# Minibinder mutations against a Jatrophihabitans ImmA/IrrE family metallo-endopeptidase

A tryptophan in a loop between helices was the landmark of this site on the target, an ImmA/IrrE family metallo-endopeptidase from Jatrophihabitans. Leucines, arginines and acidic residues made up much of the surrounding surface, which faced an 83-residue helical minibinder. All structures and effects on binding described here came from computational prediction, and none was measured.

Target sequence: MTSRSSTRHPLGSTPGIAAPYDPWADLRLNWPHVKVVIERMTGDLLGEVRDDGQVIALRADTSAAQRRCTLTHELVHLERGILDCGPWLQREESLVHAEASLRLIPLASLVEAIRALGGADDPAALAQWLEVDSETLAVRLSRMTSAERRMLRRSLARQAPLWSVA

Starting binder: MKKKEGYRNLKRRVKYLAKLARERGIEIDEEMEEFLKMVEEEEDEEEEEELSELEQEYYKSFSVEELKELMKHLKKAIEKEEQ

Predicted starting complex, target first:
């Protein structure tokens, strides 16, 4: 019997694209001992890991896309290990944010979003299509390697085949 | 279950930083050397995973002081998980 991984979300509507990453499914499958709580938070904090990795708190007054990104960010922290790193906090957060953005926005998803929207000149529309917050999209775009940029350009140039067998 | 995933990742990171420190001729104090010896001995029987190339290059840009300080923080985190 083939395991279909009942924790996976349905595949996207685009043929040939792997199922989008779903941190809620990841949580249920891989982190069943971790509890998520939704609560008010002070300042601009969107989430945090508490109780030595046993609790993830998410900010209550946020969108589903924001919570999806924040949960992914906190799961990456759990994967990397809880580090009370004081002066290193900003550097660790930067690495975590970059990893979360790659997970949420694989290059193929970015290609499909740009094709669907007819361009990349509306970041808010891109973020909405990708179901991420604007900061996660910004990190993904700012961290693209030269190889990824080349691959992106090639993928977008193939929108119409030179030969039609129709 | 993945509740041990972070512990294994912390150990992979401190081992990599120790490797970098030794390659660069950085002196590692006796207490840290003893800790590293224990960590390195524990992993002989488990599947080895490497840090991503992105993370490896990131650490290669660290100063001597940054490497030493991060190793200390990783040691504390690993010891906390062992409690």
């Amino acid at each position: 019997m083939t395991s279909r991984s009942s924790t996976r979300h349905p595949l996207g509507s685009t043929p040939g694209i792997a199922a989008p990453y779903d941190p809620w499914a990841d949580l249920r499958l891989n982190w069943p001992h971790v509890k998520v709580v939704i609560e008010r938070m002070t300042g601009d904090l969107l989430g945090e890991v508490r109780d030595d990795g046993q609790v993830i708190a998410l900010r209550a007054d946020t969108s589903a896309a924001q919570r999806r990104c924040t949960l992914t960010h906190e799961l990456v922290h759990l994967e990397r290990g809880i580090l009370d790193c004081g002066p290193w906090l900003q550097r660790e957060e930067s690495l975590v944010h970059a990893e979360a953005s790659l997970r949420l926005i694989p290059l193929a998803s970015l290609v499909e979003a740009i094709r669907a929207l007819g361009g990349a000149d509306d970041p808010a529309a891109l973020a909405q299509w990708l179901e991420v917050d604007s900061e996660t999209l910004a990190v993904r775009l700012s961290r693209m390697t030269s190889a990824e940029r080349r691959m992106l350009r090639r993928s977008l140039a193939r929108q119409a085949p030179l030969w039609s067998v129709a | 279950m993945k509740k041990k995933e972070g512990y294994r990742n912390l150990k992979r990171r401190v081992k990599y930083l120790a490797k970098l420190a030794r390659e660069r001729g950085i002196e590692i104090d006796e207490e840290m050397e003893e800790f590293l010896k224990m960590v390195e001995e524990e992993e002989d029987e488990e599947e080895e995973e490497e840090l991503s190339e992105l993370e490896q290059e990131y650490y290669k840009s660290f100063s001597v002081e940054e490497l030493k300080e991060l190793m200390k923080h990783l040691k504390k985190a690993i010891e906390k998980e062992e409690q």

Each design was made from the running best, initially the starting binder. Mutations always refer to binder positions.

## Design 1: G6P

G6, in binder helix 1, lightly brushed the target stretch from L78 to G81. With G6P, predicted binding deteriorated sharply relative to the running best.

The variant could not be placed reliably on the target. Proline adds bulk and lacks the amide hydrogen that a helix needs, so either crowding or a distorted helix could have been responsible.

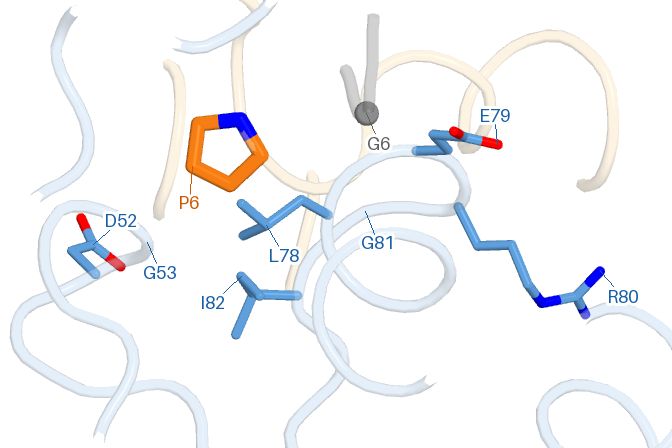
G6P overlaid on the earlier pose near target L78 to I82, with the old residue in gray, the new one in orange and target residues in blue. Dashes in these pictures mark polar contacts in a single prediction; the text counts only contacts that most of the models share.

## Design 2: E55Q+F62Y+L74A

Binder E55, in helix 3, formed a salt bridge with target R80. Loop residue F62 rested against target W88 and R91, and L74 in helix 4 met target L83. With these mutations, the binder ended up with far worse predicted binding.

No dependable pose emerged. Removing a charge, adding a hydroxyl and trimming a hydrophobic side chain might each have hurt, but their effects could not be separated.

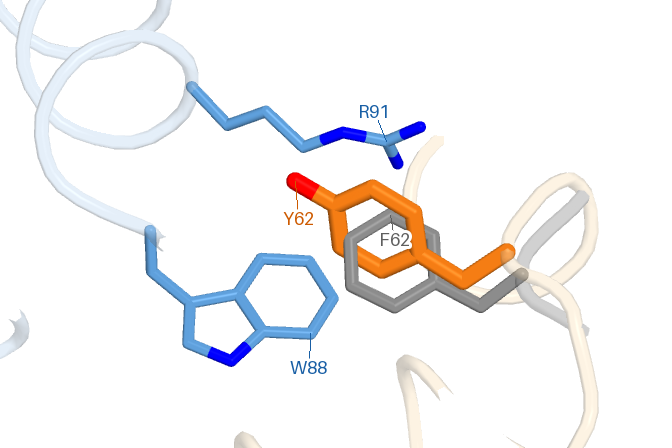
F62Y overlaid on the earlier pose beside target W88 and R91.

## Design 3: E43L

E43 lay in a binder loop and had no lasting contact with the target. E43L sent predicted binding far down against the running best.

The binder's placement became uncertain, which the contacts did not explain. Glutamate may have helped the loop hold its shape in a way that leucine could not.

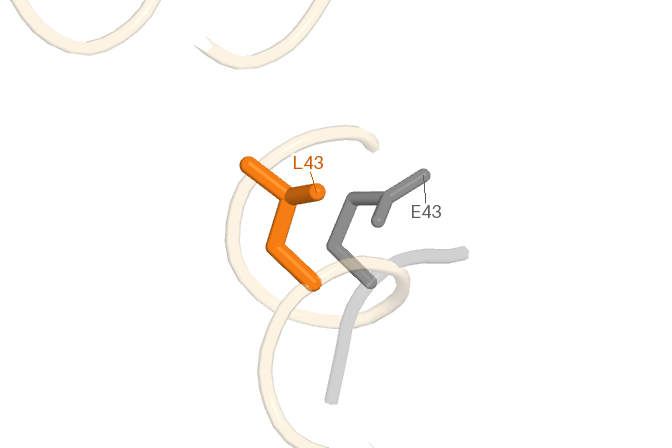
E43L, with no target residue near enough to be drawn.

## Design 4: R13K

R13, in binder helix 1, formed a salt bridge with target E92 and hydrogen-bonded to the backbone of target R80, despite lying near that residue's positive charge. With R13K, computed binding deteriorated greatly.

There was no trustworthy pose. Lysine preserved the charge, which suggested that the position depended on arginine's reach and its flat guanidinium group, able to donate hydrogen bonds in several directions.

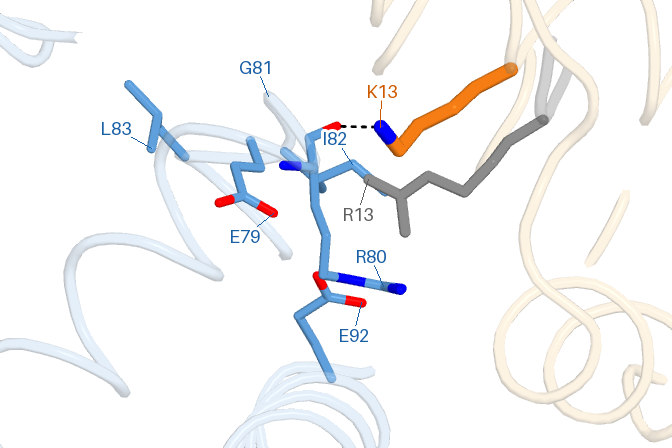
R13K near target R80, G81 and E92.

## Design 5: E55L

This mutation put leucine in place of the binder glutamate that paired with target R80. The binder was predicted to end up binding far worse.

The complex could not be modelled with confidence. Leucine can neither balance arginine's charge nor accept its hydrogen bonds through the side chain, so the missing salt bridge was the likely cause.

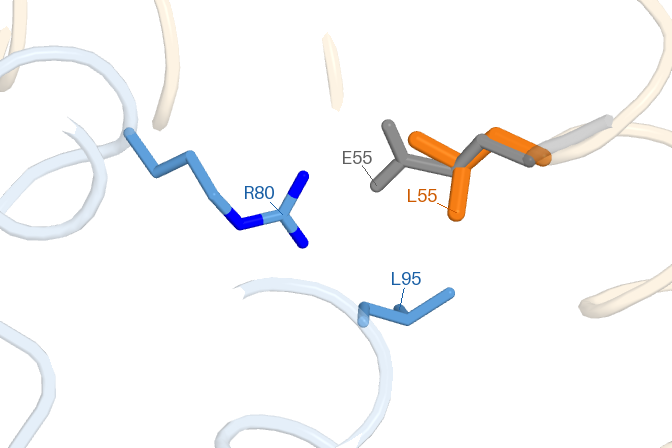
E55L overlaid on the earlier pose beside target R80 and L95.

## Design 6: K2V

K2, at the start of binder helix 1, lay against target N30 and W31 and shared a backbone-to-backbone hydrogen bond with N30. K2V left predicted binding about flat, and the starting binder remained the running best.

V2 only grazed target N30. Since the other contacts disappeared at little cost, this tip of the helix probably contributed little.

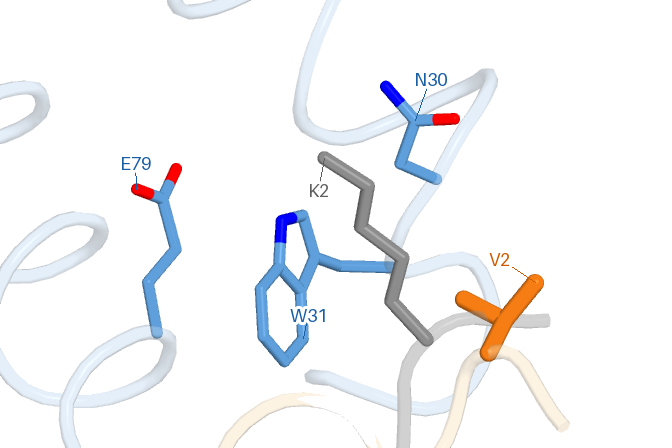
K2V near target N30, W31 and E79.

## Design 7: G6R

Arginine replaced the binder glycine that skimmed target L78 to G81. Relative to the running best, expected binding deteriorated severely.

No reliable arrangement was found. Arginine, unlike proline, suits a helix well, so a shortage of room beside the target became the simpler explanation for both results.

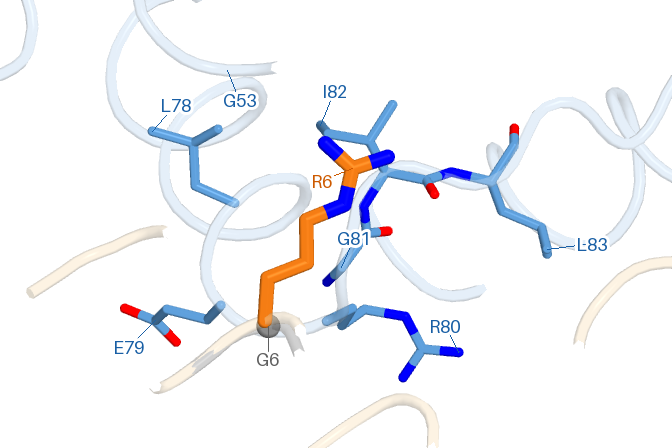
G6R overlaid on the earlier pose near target G53 and L78 to L83.

## Design 8: R13E

R13E reversed the charge of the binder residue linking target E92 with the backbone of target R80. The binder ended up much worse in predicted binding.

Its pose was unresolved. Glutamate would be expected to repel E92 and could not donate a hydrogen bond to a backbone carbonyl. Together with the lysine result, this pointed to a need for arginine's particular geometry.

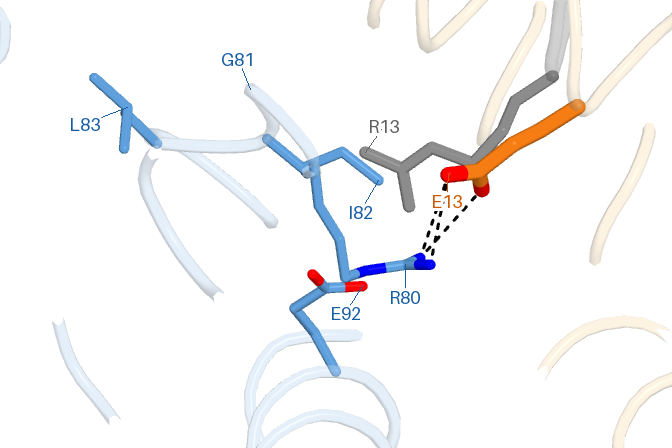
R13E near target R80, L83 and E92.

## Design 9: E55D

E55D shortened the binder's acidic partner for target R80 by one methylene group. Predicted binding went up, and this design became the running best.

D55 kept the salt bridge with R80. The shorter side chain may have positioned the carboxylate better, or had less flexibility to lose on binding. A need for negative charge here also fitted the losses with leucine and with the glutamine-containing combination.

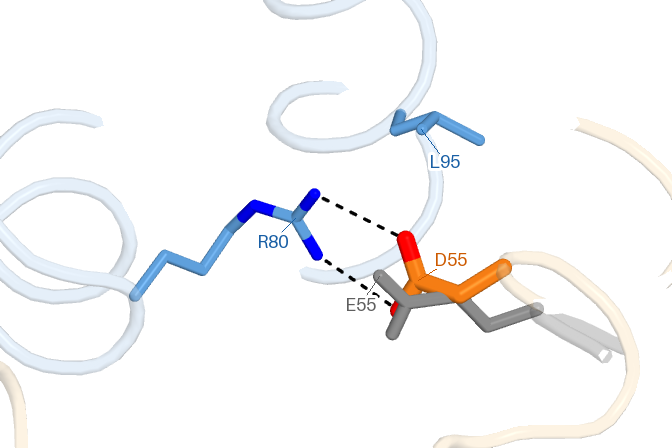
E55D beside target R80 and L95.

## Design 10: E48D+E66D+K80E

Binder loop residue E48 had no persistent target contact. In helix 4, E66 formed a salt bridge with target R91, as did K80 with target D52. Relative to the running best, now carrying E55D, predicted binding deteriorated.

Both salt bridges disappeared. D66 merely brushed target W88, and neither D48 nor E80 held a contact. Aspartate was perhaps too short to reach R91, while E80 now carried the same charge as D52, but no single mutation could be blamed.

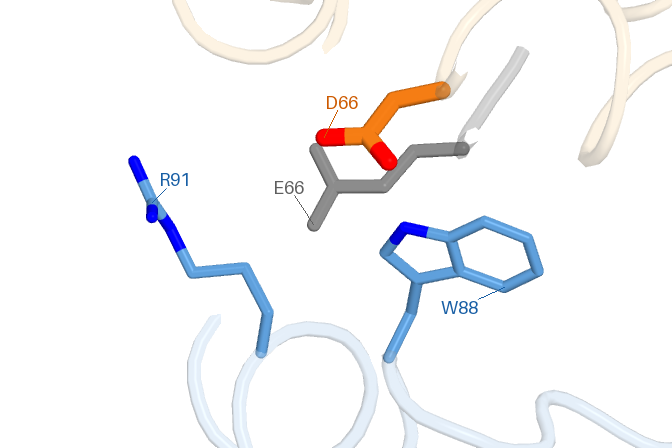
E66D beside target W88 and R91.

## Design 11: G6P

Proline was tried in the E55D background, where binder G6 still lay lightly against target L78 to G81. The binder ended up with far weaker computed binding.

The pose shifted, leaving P6 just in reach of target G81. Binder K2 lost its hydrogen bond to target N30 and a salt bridge to target E79, and binder E5 also left E79. Binder N9 and Y58 gained hydrogen bonds to the target backbone at E79 and E92 respectively, and binder L54 met target E99. These gains apparently did not make up for disturbing the start of helix 1.

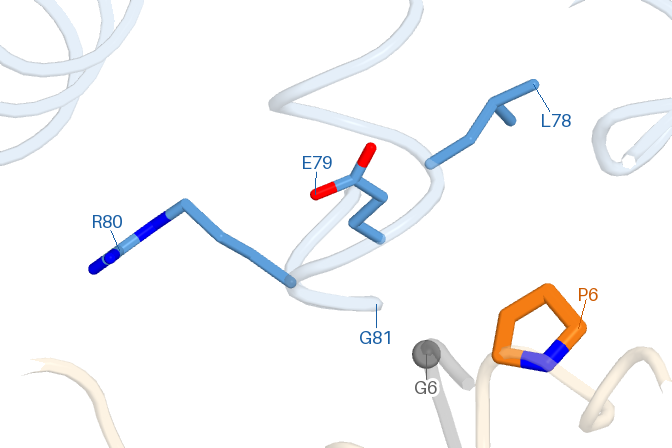
G6P beside target L78, E79, R80 and G81.

## Design 12: G6Y+L10Q+E66D

Binder G6 skirted target L78 to G81, L10 covered target G81, and E66 paired with target R91. The combination took predicted binding far below the running best.

No convincing pose was obtained. A tyrosine ring in the tight space at position 6 was a plausible cause, although the more polar Q10 and shorter D66 could also have contributed.

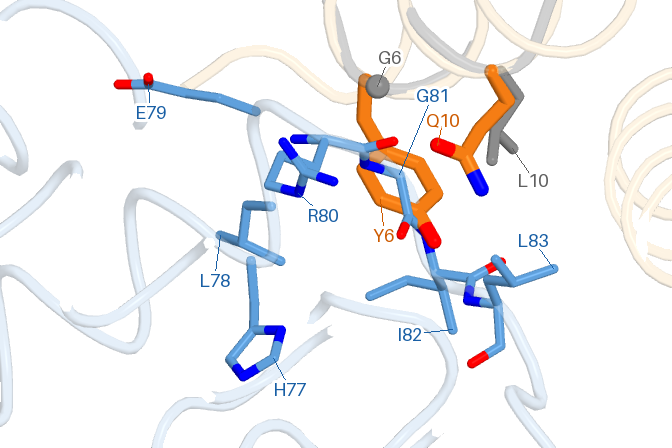
G6Y+L10Q overlaid on the earlier pose along target H77 to L83.

## Design 13: K2Y+N9Q+R13D

In the running best, binder K2 contacted target N30, W31 and E79, N9 leaned on target R80, and R13 bridged target R80 and E92. With all three mutated, modelled binding deteriorated steeply.

The variant had no well-defined placement. R13D was the leading suspect, given the single mutations at that position, but this design did not isolate it.

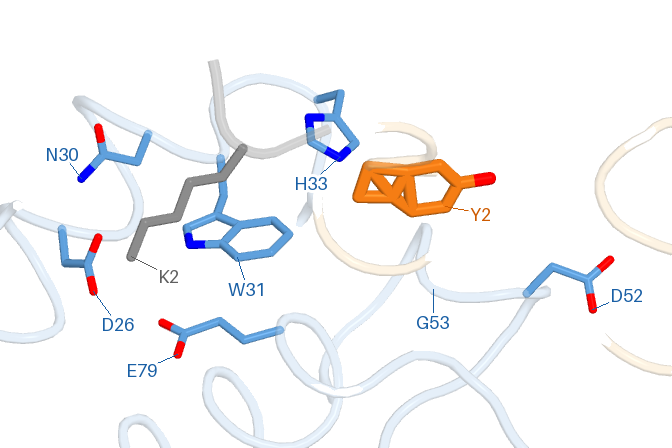
K2Y overlaid on the earlier pose near target N30, W31, H33 and E79.

## Design 14: E43L

Binder loop residue E43, still without a stable target contact, was changed to leucine in the E55D background. The binder was predicted to bind far worse.

L43 did not engage the target either. Elsewhere, binder A77 lost contact with target L83, and binder E81 came near the like-charged target D52. These changes hinted at an indirect effect on helix 4, but did not clearly account for so large a loss.

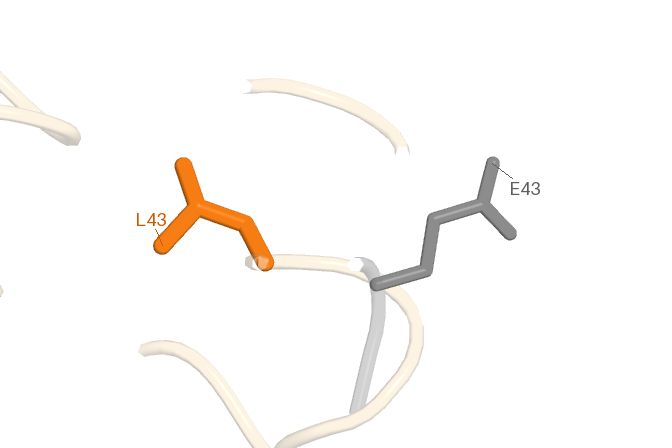
E43L in close-up, with no target residue within drawing range.

## Design 15: E5K+A21L+L70M

In binder helix 1, E5 rested against target E79 and A21 made no regular target contact. L70, in helix 4, lay against target W88. Predicted binding rose, and these mutations joined E55D in the new running best.

K5 stayed against E79 and M70 against W88, while L21 remained off the interface. Binder L54 gained contact with target E99, and binder Y58 gained hydrogen bonds to the side chain and backbone of target E92. Binder K2 lost its bonds to target N30 and E79, and binder K3 left target H33.

Lysine may have relieved repulsion near E79, flexible methionine may have fitted the indole ring better, and leucine may have steadied the binder's fold. Which of these mattered remained unknown.

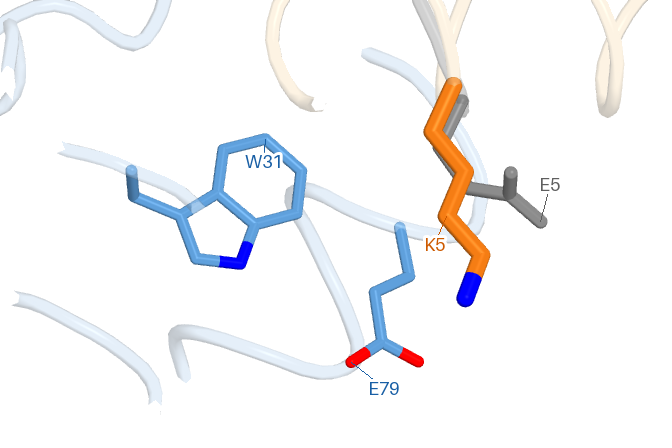
E5K beside target W31 and E79.

## Design 16: N9L+E66V+K80M

Binder N9 touched target E79 and R80, while binder E66 and K80 formed salt bridges with target R91 and D52 respectively. With all three made hydrophobic, predicted binding deteriorated relative to the running best.

The binder shifted. L9 touched only target E79, V66 met target W88, and M80 lay against target D52 and Q54. Binder K5 moved from target E79 to N30, and binder E69 and M70 picked up target W88 and L83 respectively. Binder L10 left target G81, and R13 lost its hydrogen bond to the target R80 backbone. The added packing seemed a poor trade for the polar interactions, though the mutations were not tested separately.

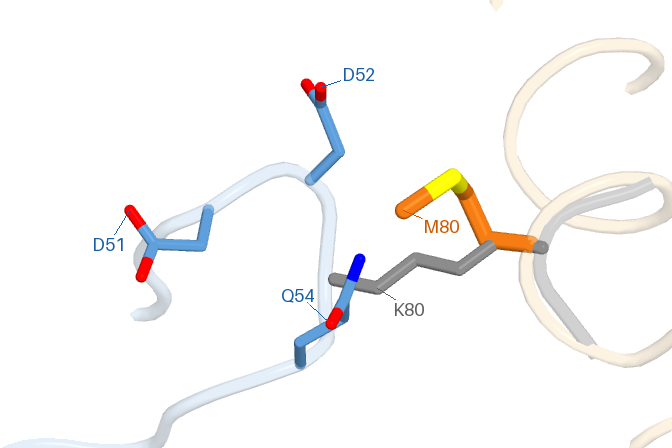
K80M near target D51, D52 and Q54, with the old binder overlaid on the new pose.

## Design 17: G6Q

Glutamine replaced binder G6, which made only glancing contact with target L78 to G81. G6Q put expected binding far down against the running best.

Q6 formed a hydrogen bond to the backbone of target L78, and binder E69 reached target W88. However, binder N9 came away from target E79 and R80, and binder R13 lost its salt bridge to target E92. The added side chain probably acted as a wedge, making its own contact at its neighbours' expense.

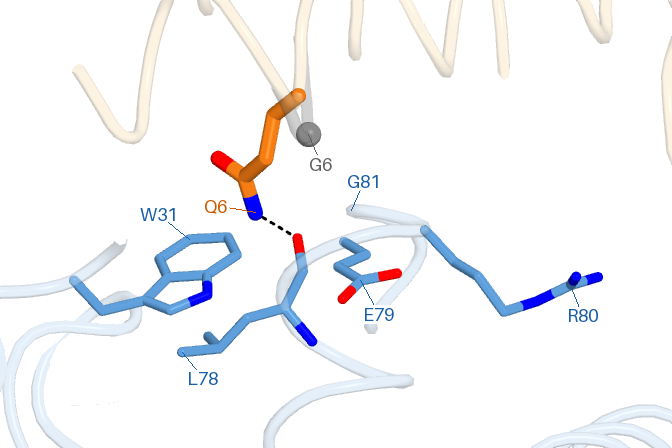
G6Q near target W31 and L78 to G81.

## The final design

The overall best was design 15, which carried E5K+A21L+E55D+L70M. It was predicted to bind far better than the starting binder, and its interface was modelled with confidence.

Final binder: MKKKKGYRNLKRRVKYLAKLLRERGIEIDEEMEEFLKMVEEEEDEEEEEELSELDQEYYKSFSVEELKEMMKHLKKAIEKEEQ

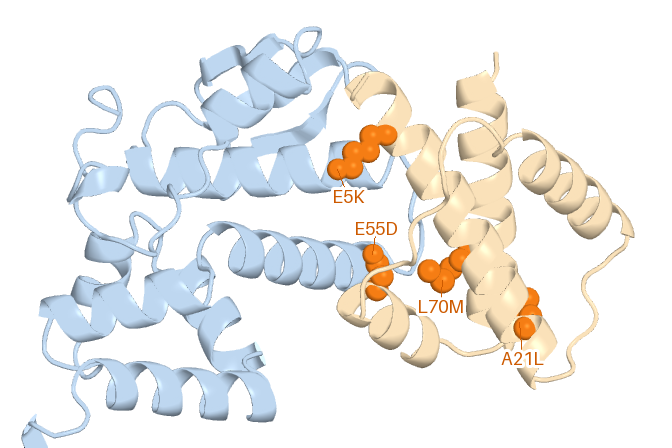
The final complex, with the target in pale blue, the binder in pale orange and side chains that differ from the start as orange spheres.

## What this target wanted from a binder

The predictions favored a close, polar fit around target R80. Binder position 13 needed arginine, which joined that residue's backbone to target E92. Position 55 needed an acid to pair with R80, preferably aspartate, and binder Y59 added a hydrogen bond to the same arginine. Glycine at position 6 apparently let helix 1 lie close enough for binder N9 and L10 to cover target E79 to G81.

Aromatic and hydrophobic side chains carried much of the remaining interface. Binder F62, M70 and H73 surrounded target W88, L74 met target L83, and L54 and Y58 lay along the target helix around L95. Charged residues complemented them, with binder K5 near target E79, E66 paired with target R91, and K80 with target D52. None of these positions was mutated alone, so their individual preferences were less certain. Position 2 tolerated valine.

The predictions argued against adding a side chain at position 6, replacing R13 even with lysine, removing the charge at position 55, or giving up the helix 4 salt bridges together. They also favored glutamate over leucine at position 43, even though it lay outside the interface.